# Substitutions in an antibody Fv against soluble interferon alpha/beta receptor OPG204

The target, soluble interferon alpha/beta receptor OPG204 (possibly a single domain): MKLTISLTDNTEVPSPRIIQPIRSRIGAVLGKRLVIDCKADPGLPDDFTLVYWLVNGTFPEVAYTDGRVSETEESVSEDGRVIQRSLVFKSVTAEDFRSTFTCVINSPAGLDQRTVTLMANHKAIFPPLSPTPNTKPRREQ

The starting Fv, numbered sequentially along each chain: VH: QVQLVQSGAEVKKPGSSVKVSCKASGYTFTKYSISWVRQAPGQGLEWIGGIRPRYGTTNYNAKFQGRVTITVDKSTTTAYMELSSLRSEDTAVYFCARIWITKFGKQFDVWGQGTTVTVSS VL: DIQMTQSPSSLSASVGDRVTITCKASQSILIPLAWYQQKPGKAPKFLIYAASKLESGVPDRFSGSGSGTDFTLTISSLQPEDFATYFCQQTYLYPLTFGQGTKLEIK

The two are predicted to dock like this:
């Protein structure tokens, strides 16, 4: 794709933004596999934009030297408008429920980030006492 | 070898302009941004701005906005920085540097040798 | 803009000493932080990225640590070639900004 930018000097360019995750809380089950997708719009399709995950403010490679939690390779949609990198838990641990997980998109045009935490999914074991339906304890949009 | 080689020292009068060149070699020019950083005598380092050679897009420190123009010539793998309306406080060594972008940040992994610009009457 | 403040501004030490230089960011930068060494009349030399990762060819007596706002550079046993000025740089957001430098001098 040939990109034409009007007057490349400090004019308004689209800022990068996180598309997913949408919700700040992600349902998880202790001991099970979990995948959290990060999808982002880079604003400008260029090779200098990165999408990555942080755990408690550090990179997964630093926090999880055994590889229990890791990132997928980055993928880019054919039109360059969606960059994706997922955080993969081979098995969720109790400590993970006390951690924060932040997806970051970092580009020359700016930065965006979205932080999520894990919420125990007890739907089958801990029925709600309220009349509110629990069909969607979390939202993915 | 990856190299950035800059043009020679300049002596300029206040109110004039200076254009410094930075010739890159040893790598794929369009894969890395080039930034300009200056250092006044006895002072620290100050980022002026940078350019993405693939698209020609620039990003300037607001302090220099309106006085600085950064360009590239892809055919010669050379970046340029022009600073106008020079003042005595613009006296400094001007460095070009290659930005190495990783998921761990944007750092300057290769630097030019520096170009001394002296602004005096 | 993110301000980077180094301490101390200058430091005298002997060969063999352990030296620690600190760098504080005006807001959290997570871990994108670089360190550079600069000798008089020379361009800065890239030492450390991501707060703690050594660039290839940097001696292992250099180490970095920290996250968020507080970062350190440590030289475990000073060598004669280590007397220089050291700069930190936040690599997180534009404009990219540097600490004011720490001059490390031999007695």
């Amino acid at each position: 794709m040939k990109l034409t930018i009007s007057l490349t000097d400090n004019t308004e360019v689209p800022s990068p933004r996180i598309i997913q995750p949408i919700r700040s809380r992600i349902g998880a089950v202790l001991g099970k596999r979990l995948v959290i997708d990060c999808k982002a719009d880079p604003g400008l399709p260029d090779d200098f934009t990165l999408v990555y995950w942080l755990v408690n403010g550090t990179f997964p490679e630093v926090a999880y030297t055994d590889g229990r939690v890791s990132e997928t390779e980055e993928s880019v949609s054919e039109d360059g408008r969606v960059i994706q990198r997922s955080l993969v838990f081979k098995s969720v641990t109790a400590e993970d429920f006390r951690s924060t997980f932040t997806c970051v998109i970092n580009s020359p045009a700016g930065l965006d980030q979205r932080t999520v935490t894990l919420m125990a999914n007890h739907k089958a074991i801990f029925p709600p006492l309220s009349p509110t339906p629990n069909t969607k304890p979390r939202r993915e949009q | 070898q990856v190299q950035l080689v800059q043009s020679g020292a300049e002596v300029k009068k206040p109110g004039s302009s200076v254009k410094v060149s930075c010739k890159a070699s040893g790598y794929t020019f369009t894969k890395y941004s080039i930034s300009w950083v200056r250092q006044a005598p006895g002072q620290g380092l100050e980022w002026i701005g940078g350019i993405r050679p693939r698209y020609g897009t620039t990003n300037y420190n607001a302090k220099f906005q309106g006085r600085v123009t950064i360009t590239v010539d892809k055919s010669t793998t050379t970046a340029y920085m022009e600073l106008s309306s020079l003042r005595s406080e613009d006296t400094a060594v001007y460095f070009c540097a290659r930005i190495w972008i990783t998921k761990f940040g944007k750092q300057f992994d290769v630097w030019g040798q520096g170009t001394t610009v002296t602004v005096s009457s | 803009d993110i301000q980077m403040t180094q301490s101390p501004s200058s430091l005298s030490a002997s060969v063999g000493d352990r030296v620690t230089i600190t760098c504080k960011a005006s807001q959290s930068i997570l871990i994108p932080l670089a360190w550079y060494q600069q000798k008089p009349g020379k361009a800065p030399k890239f030492l450390i990225y991501a707060a703690s990762k050594l660039e290839s060819g940097v001696p292992d007596r250099f180490s970095g640590s920290g996250s968020g706002t507080d970062f350190t550079l440590t030289i475990s046993s000073l060598q004669p070639e280590d007397f220089a000025t050291y700069f930190c740089q936040q690599t997180y957001l534009y404009p990219l900004t540097f600490g004011q430098g720490t001059k490390l001098e031999i007695k």

All structures and binding outcomes here are computational predictions, not experimental measurements.

## Candidate 1

Heavy-chain R54Y and F104V replace an arginine salt-bridged to target D47 and a phenylalanine resting against target F59. Our calculations indicate that the pair disfavors complex formation, so the starting design remains the running best. No reliable binding geometry emerges. Losing either the charge pair or the aromatic packing could be responsible.

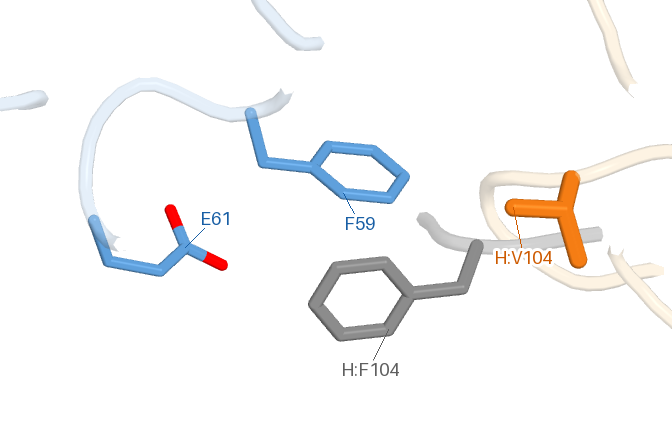
Heavy-chain F104V beside target F59 and E61, with the old side chain gray, the new one orange and target residues blue. These views use one predicted model apiece and draw its polar contacts as dashes; a bond that most other predictions lack is treated as absent in the text.

## Candidate 2

The binder is changed by heavy-chain T58R, where threonine has no persistent target contact, and light-chain L30F, where leucine meets target L54. Impaired binding is predicted, and neither substitution is kept. The complex cannot be modelled with confidence. Phenylalanine may fit the leucine's site poorly, but its effect is not isolated.

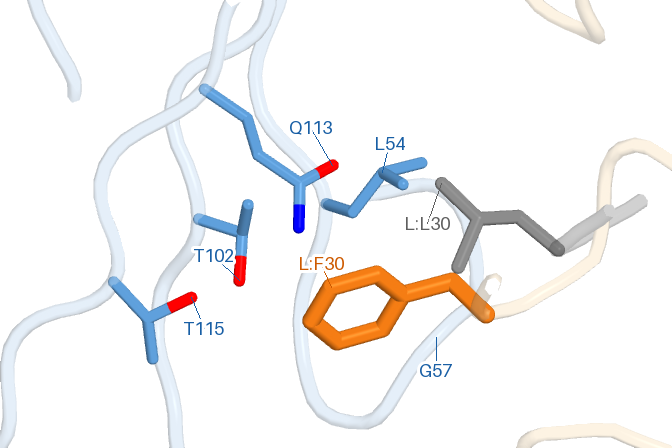
Light-chain L30F near target L54, G57 and Q113.

## Candidate 3

The binder is altered by heavy-chain K103W and light-chain Y94F. The lysine contacts target Y52 and pairs with target E61 and E71, while the tyrosine lies against target S107 and P108. The predicted grip loosens, and the running best stands. With the binder's placement uncertain, contacts cannot show whether tryptophan's bulk or the missing hydroxyl matters.

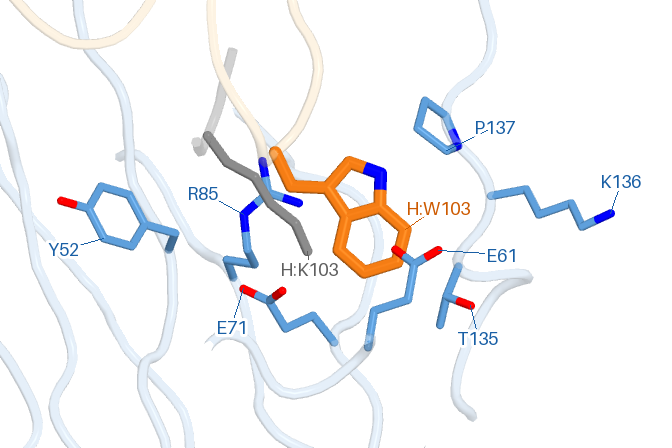
Heavy-chain K103W among target Y52, E61, E71 and R85.

## Candidate 4

Heavy-chain S33N and light-chain L30F and I31L change residues touching target F48, L54 and F59, respectively. If these substitutions are made, the binder is expected to bind worse, so they are set aside. No dependable pose results. A second decline involving light-chain L30F casts suspicion on the larger ring without proving it responsible.

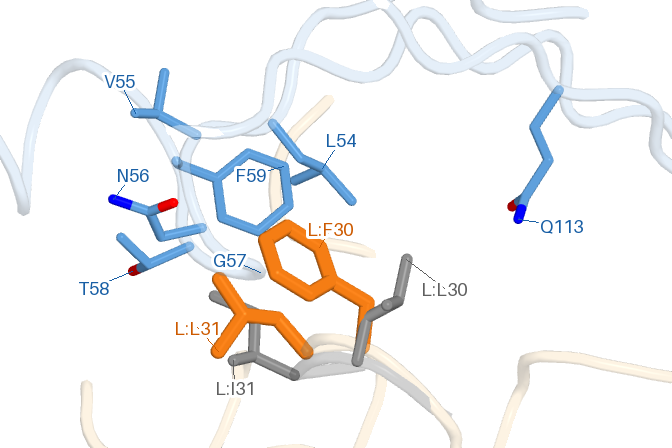
Light-chain L30F and I31L, laid onto the earlier design's pose, near target L54, G57 and F59.

## Candidate 5

Heavy-chain T57Q lengthens a CDR-H2 side chain that touches target I5. In the model, the substitution seems inconsequential for binding, and it is not retained. Glutamine finds no lasting partner, suggesting that the threonine's contact contributes little in this pose.

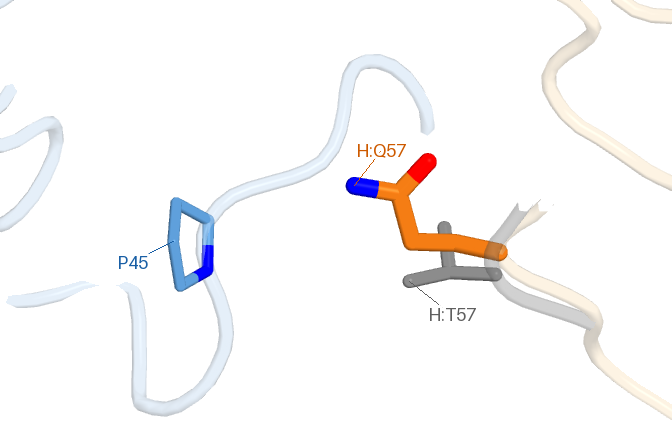
Heavy-chain T57Q near target P45, with the old binder laid onto the new pose.

## Candidate 6

This candidate combines heavy-chain Y55E and K103T with light-chain Y92E. Heavy-chain Y55 grazes target L3 and P45, and heavy-chain K103 engages target Y52, E61 and E71. Light-chain Y92 touches target L111 and hydrogen-bonds through its backbone to target N106. When introduced together, the substitutions severely impair predicted binding and are discarded.

The resulting interface is uncertain. Adding two carboxylates while removing a lysine plausibly suits this acidic surface poorly.

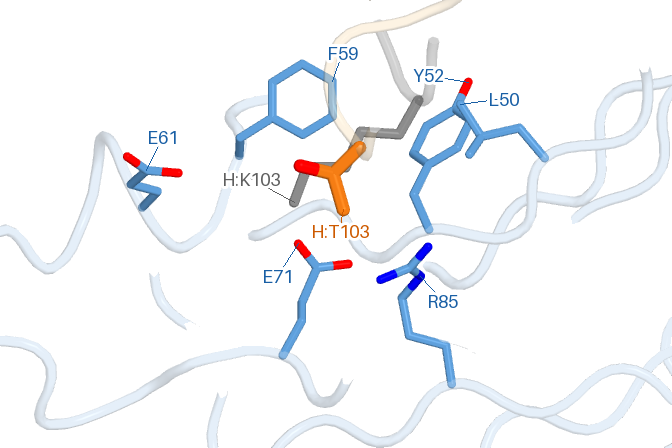
Heavy-chain K103T near target Y52, E61, E71 and R85.

## Candidate 7

Heavy-chain F104D replaces the CDR-H3 ring that lies against target F59. Our calculations indicate that it strongly disfavors complex formation, so phenylalanine stays. No trustworthy pose is obtained, but this single substitution isolates the position. Aspartate probably sacrifices hydrophobic packing and may be repelled by nearby target E61. A need for the ring would also fit the result with valine in candidate 1.

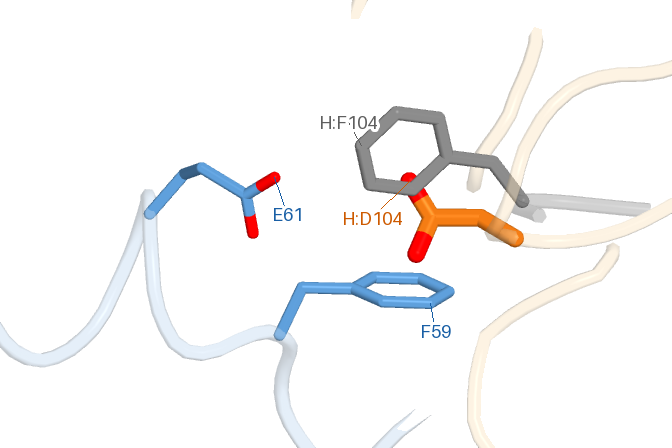
Heavy-chain F104D, laid onto the earlier design's pose, beside target F59 and E61.

## Candidate 8

The binder is changed by heavy-chain Y55I and T58R and light-chain L30Q. The tyrosine skims target L3 and P45, the threonine lacks a stable partner, and the leucine meets target L54. No net effect on binding is predicted, and the running best is unchanged.

In a shifted pose, heavy-chain I55 contacts target L44 and heavy-chain R58 brushes target T8. Light-chain Q30 only grazes target L54 and Q113, and light-chain Y92 loses its bond to target N106. Small gains and losses may cancel.

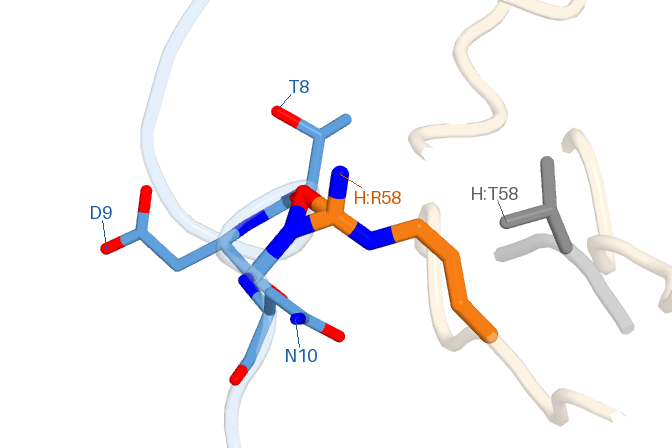
Heavy-chain T58R near target T8, D9 and N10.

## Candidate 9

The binder is altered by heavy-chain I101K and K106R, both in CDR-H3. The isoleucine sits against target F48 and L50, and the original lysine hydrogen-bonds to target N106. The predicted grip tightens greatly, and this candidate becomes the running best.

The pose shifts, with both new side chains lying against target L50. Heavy-chain K101 forms salt bridges with target D47 and E74 and a hydrogen bond to the backbone of target T49. Heavy-chain R106 still bonds to target N106 and also reaches the backbones of target F48 and N106. Elsewhere, heavy-chain V2, Y27 and T28 engage target E140 or Q141.

Long basic side chains probably suit this site because their stems cover hydrophobic surface while their tips reach carboxylates and carbonyls. Neither substitution can be credited alone.

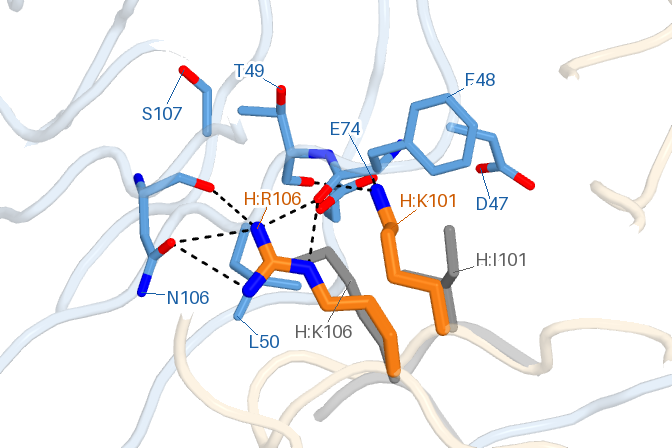
Heavy-chain I101K and K106R among target D47, F48, T49, L50, E74 and N106, with the old binder laid onto the new pose.

## Candidate 10

Heavy-chain R52S shortens a CDR-H2 arginine that now lies against target D46 and D47 without a salt bridge. With this substitution, the binder is expected to bind better, and it is carried forward. Serine keeps both contacts and adds a hydrogen bond to target D47. Heavy-chain Y55 gains packing against target D47 and G80, although heavy-chain V2, Y27 and T28 lose their recent contacts. The smaller residue may let the loop settle more closely.

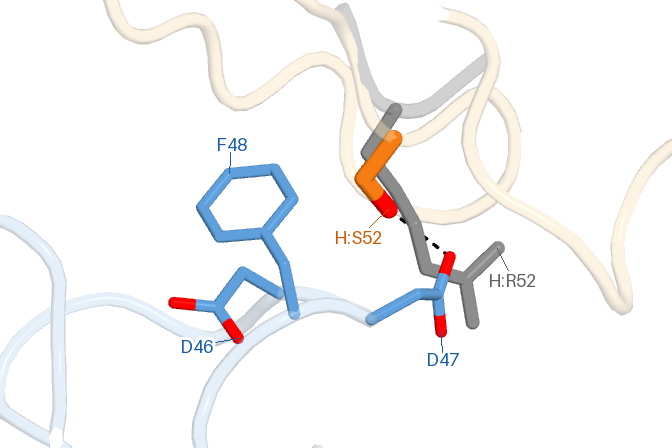
Heavy-chain R52S beside target D46, D47 and F48.

## Candidate 11

Heavy-chain K101R replaces a lysine that touches target F48 and L50, bonds to the target T49 backbone and pairs with target E74. Placed in the running best, it seems inconsequential for predicted binding, so lysine stays. Arginine preserves these interactions and adds a hydrogen bond to the target D47 backbone. Either long cation apparently serves here.

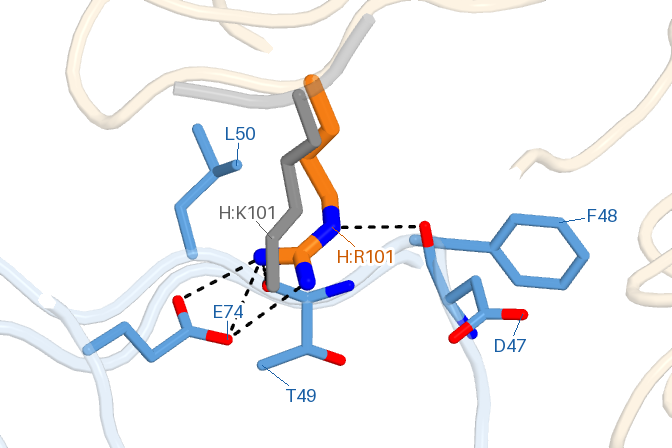
Heavy-chain K101R among target D47, F48, T49, L50 and E74.

## Candidate 12

Heavy-chain S52N replaces the serine that touches target D46 and bonds to target D47. Light-chain Y92R replaces the tyrosine whose backbone bonds to target N106. When introduced together, they impair computed binding and are dropped. Asparagine retains only packing against target D47, while arginine bonds to target Y52 instead of N106. Losing the serine's close polar fit may matter, but the two effects cannot be separated.

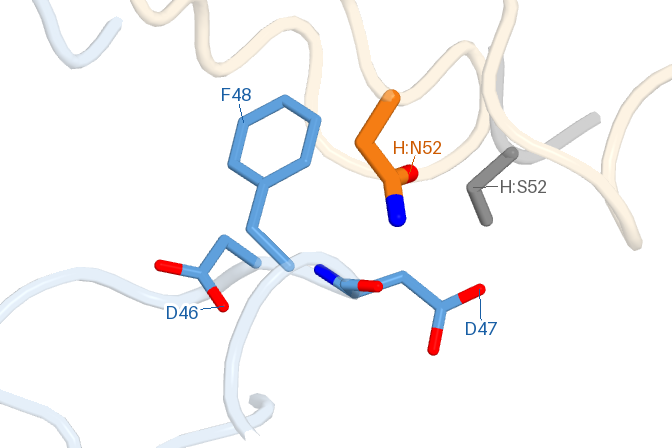
Heavy-chain S52N beside target D46, D47 and F48.

## Candidate 13

Heavy-chain S33R, K101Y and K103H enter together. The serine brushes target D47 and F48, the first lysine engages target F48, T49, L50 and E74, and the second meets target E61, E71 and R85. Our calculations indicate that the combination strongly disfavors complex formation, and the running best stands.

The pose moves. Heavy-chain R33 contacts target F48, and heavy-chain H103 touches target Y52 and F59 and bonds to target E71. Heavy-chain Y101 keeps the hydrophobic packing but loses the salt bridge and hydrogen bond, while heavy-chain S52 disengages from target D46 and D47. These polar losses probably contribute, though no substitution is isolated.

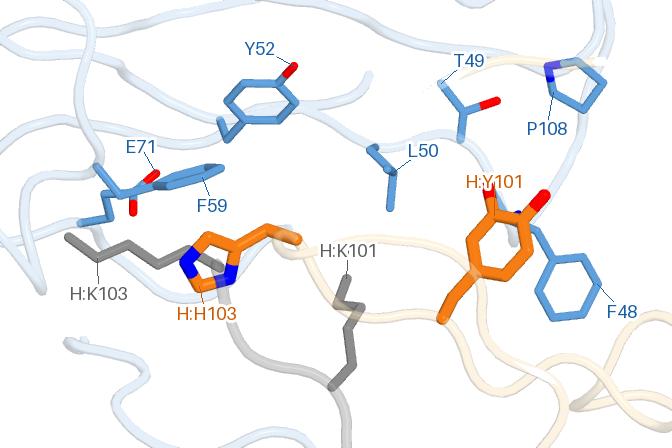
Heavy-chain K103H and K101Y near target F48, L50, Y52, F59 and E71.

## Candidate 14

The binder is changed by heavy-chain Y55M and K103V. The tyrosine covers target P45, D46, D47 and G80, while the lysine bridges target E61 and E71 and touches target R85. The prediction is no net change in binding, and neither is adopted.

Methionine still contacts target P45 and D46, and valine meets target Y52 and R85. New salt bridges join heavy-chain R54 to target D47 and light-chain K53 to target E61. These may compensate, suggesting that charge at heavy-chain 103 is dispensable.

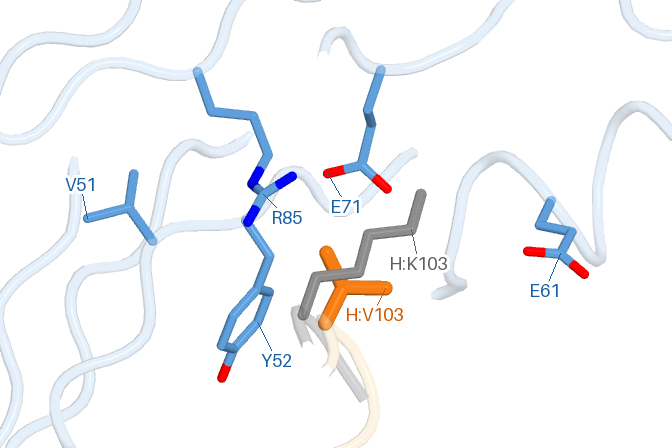
Heavy-chain K103V among target Y52, E61, E71 and R85.

## Candidate 15

The binder is altered by heavy-chain S33T and K103Q and light-chain P32M. The serine lightly touches target D47 and F48, the lysine engages target E61, E71 and R85, and the proline rests on target F59. The modelled grip tightens, making this the running best.

Threonine sits more fully against target D47 and F48, glutamine meets target F59 and R85, and methionine maintains the contact with target F59. Heavy-chain V2 and T28 regain target Q141 and E140, respectively. Improved packing may outweigh the lost salt bridges, although individual contributions are unresolved.

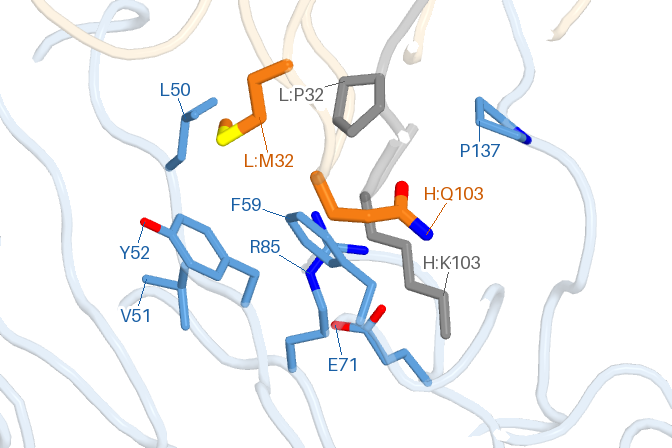
Heavy-chain K103Q and light-chain P32M near target Y52, F59, E71 and R85.

## The overall best and what the target favors

Candidate 15 is the overall best and is predicted to bind far better than the start, with a confidently modelled interface. It carries heavy-chain S33T, R52S, I101K, K103Q and K106R, and light-chain P32M.

Its sequence: VH: QVQLVQSGAEVKKPGSSVKVSCKASGYTFTKYTISWVRQAPGQGLEWIGGISPRYGTTNYNAKFQGRVTITVDKSTTTAYMELSSLRSEDTAVYFCARIWKTQFGRQFDVWGQGTTVTVSS VL: DIQMTQSPSSLSASVGDRVTITCKASQSILIMLAWYQQKPGKAPKFLIYAASKLESGVPDRFSGSGSGTDFTLTISSLQPEDFATYFCQQTYLYPLTFGQGTKLEIK

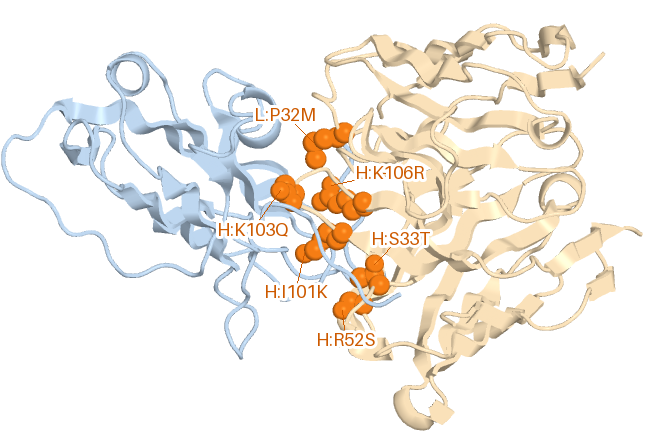
The whole final complex, with the target pale blue, the binder pale orange and side chains that differ from the start as orange spheres.

The predictions favor an interface centered on CDR-H3. Lysine or arginine at heavy-chain 101 reaches target E74 and the T49 backbone, alongside heavy-chain R106 bonding to target F48 and N106. Near target D47, a small hydroxyl-bearing residue at heavy-chain 52 is preferred to arginine, so positive charge appears useful only where it fits.

Target F59 is best served by aromatic heavy-chain F104, accompanied by aliphatic light-chain L30, I31 and M32. Heavy-chain 103 tolerates glutamine or valine in the combinations tried. Heavy-chain T28, K31, Y32, W100 and D109 engage the target's tail from P137 to E140, though their importance is untested.

The predictions argue most directly against aspartate at heavy-chain 104. With less certainty, because the substitutions come in groups, they also disfavor added glutamates facing this acidic surface, tyrosine at heavy-chain 101, phenylalanine at light-chain 30 and charged replacements for light-chain Y92.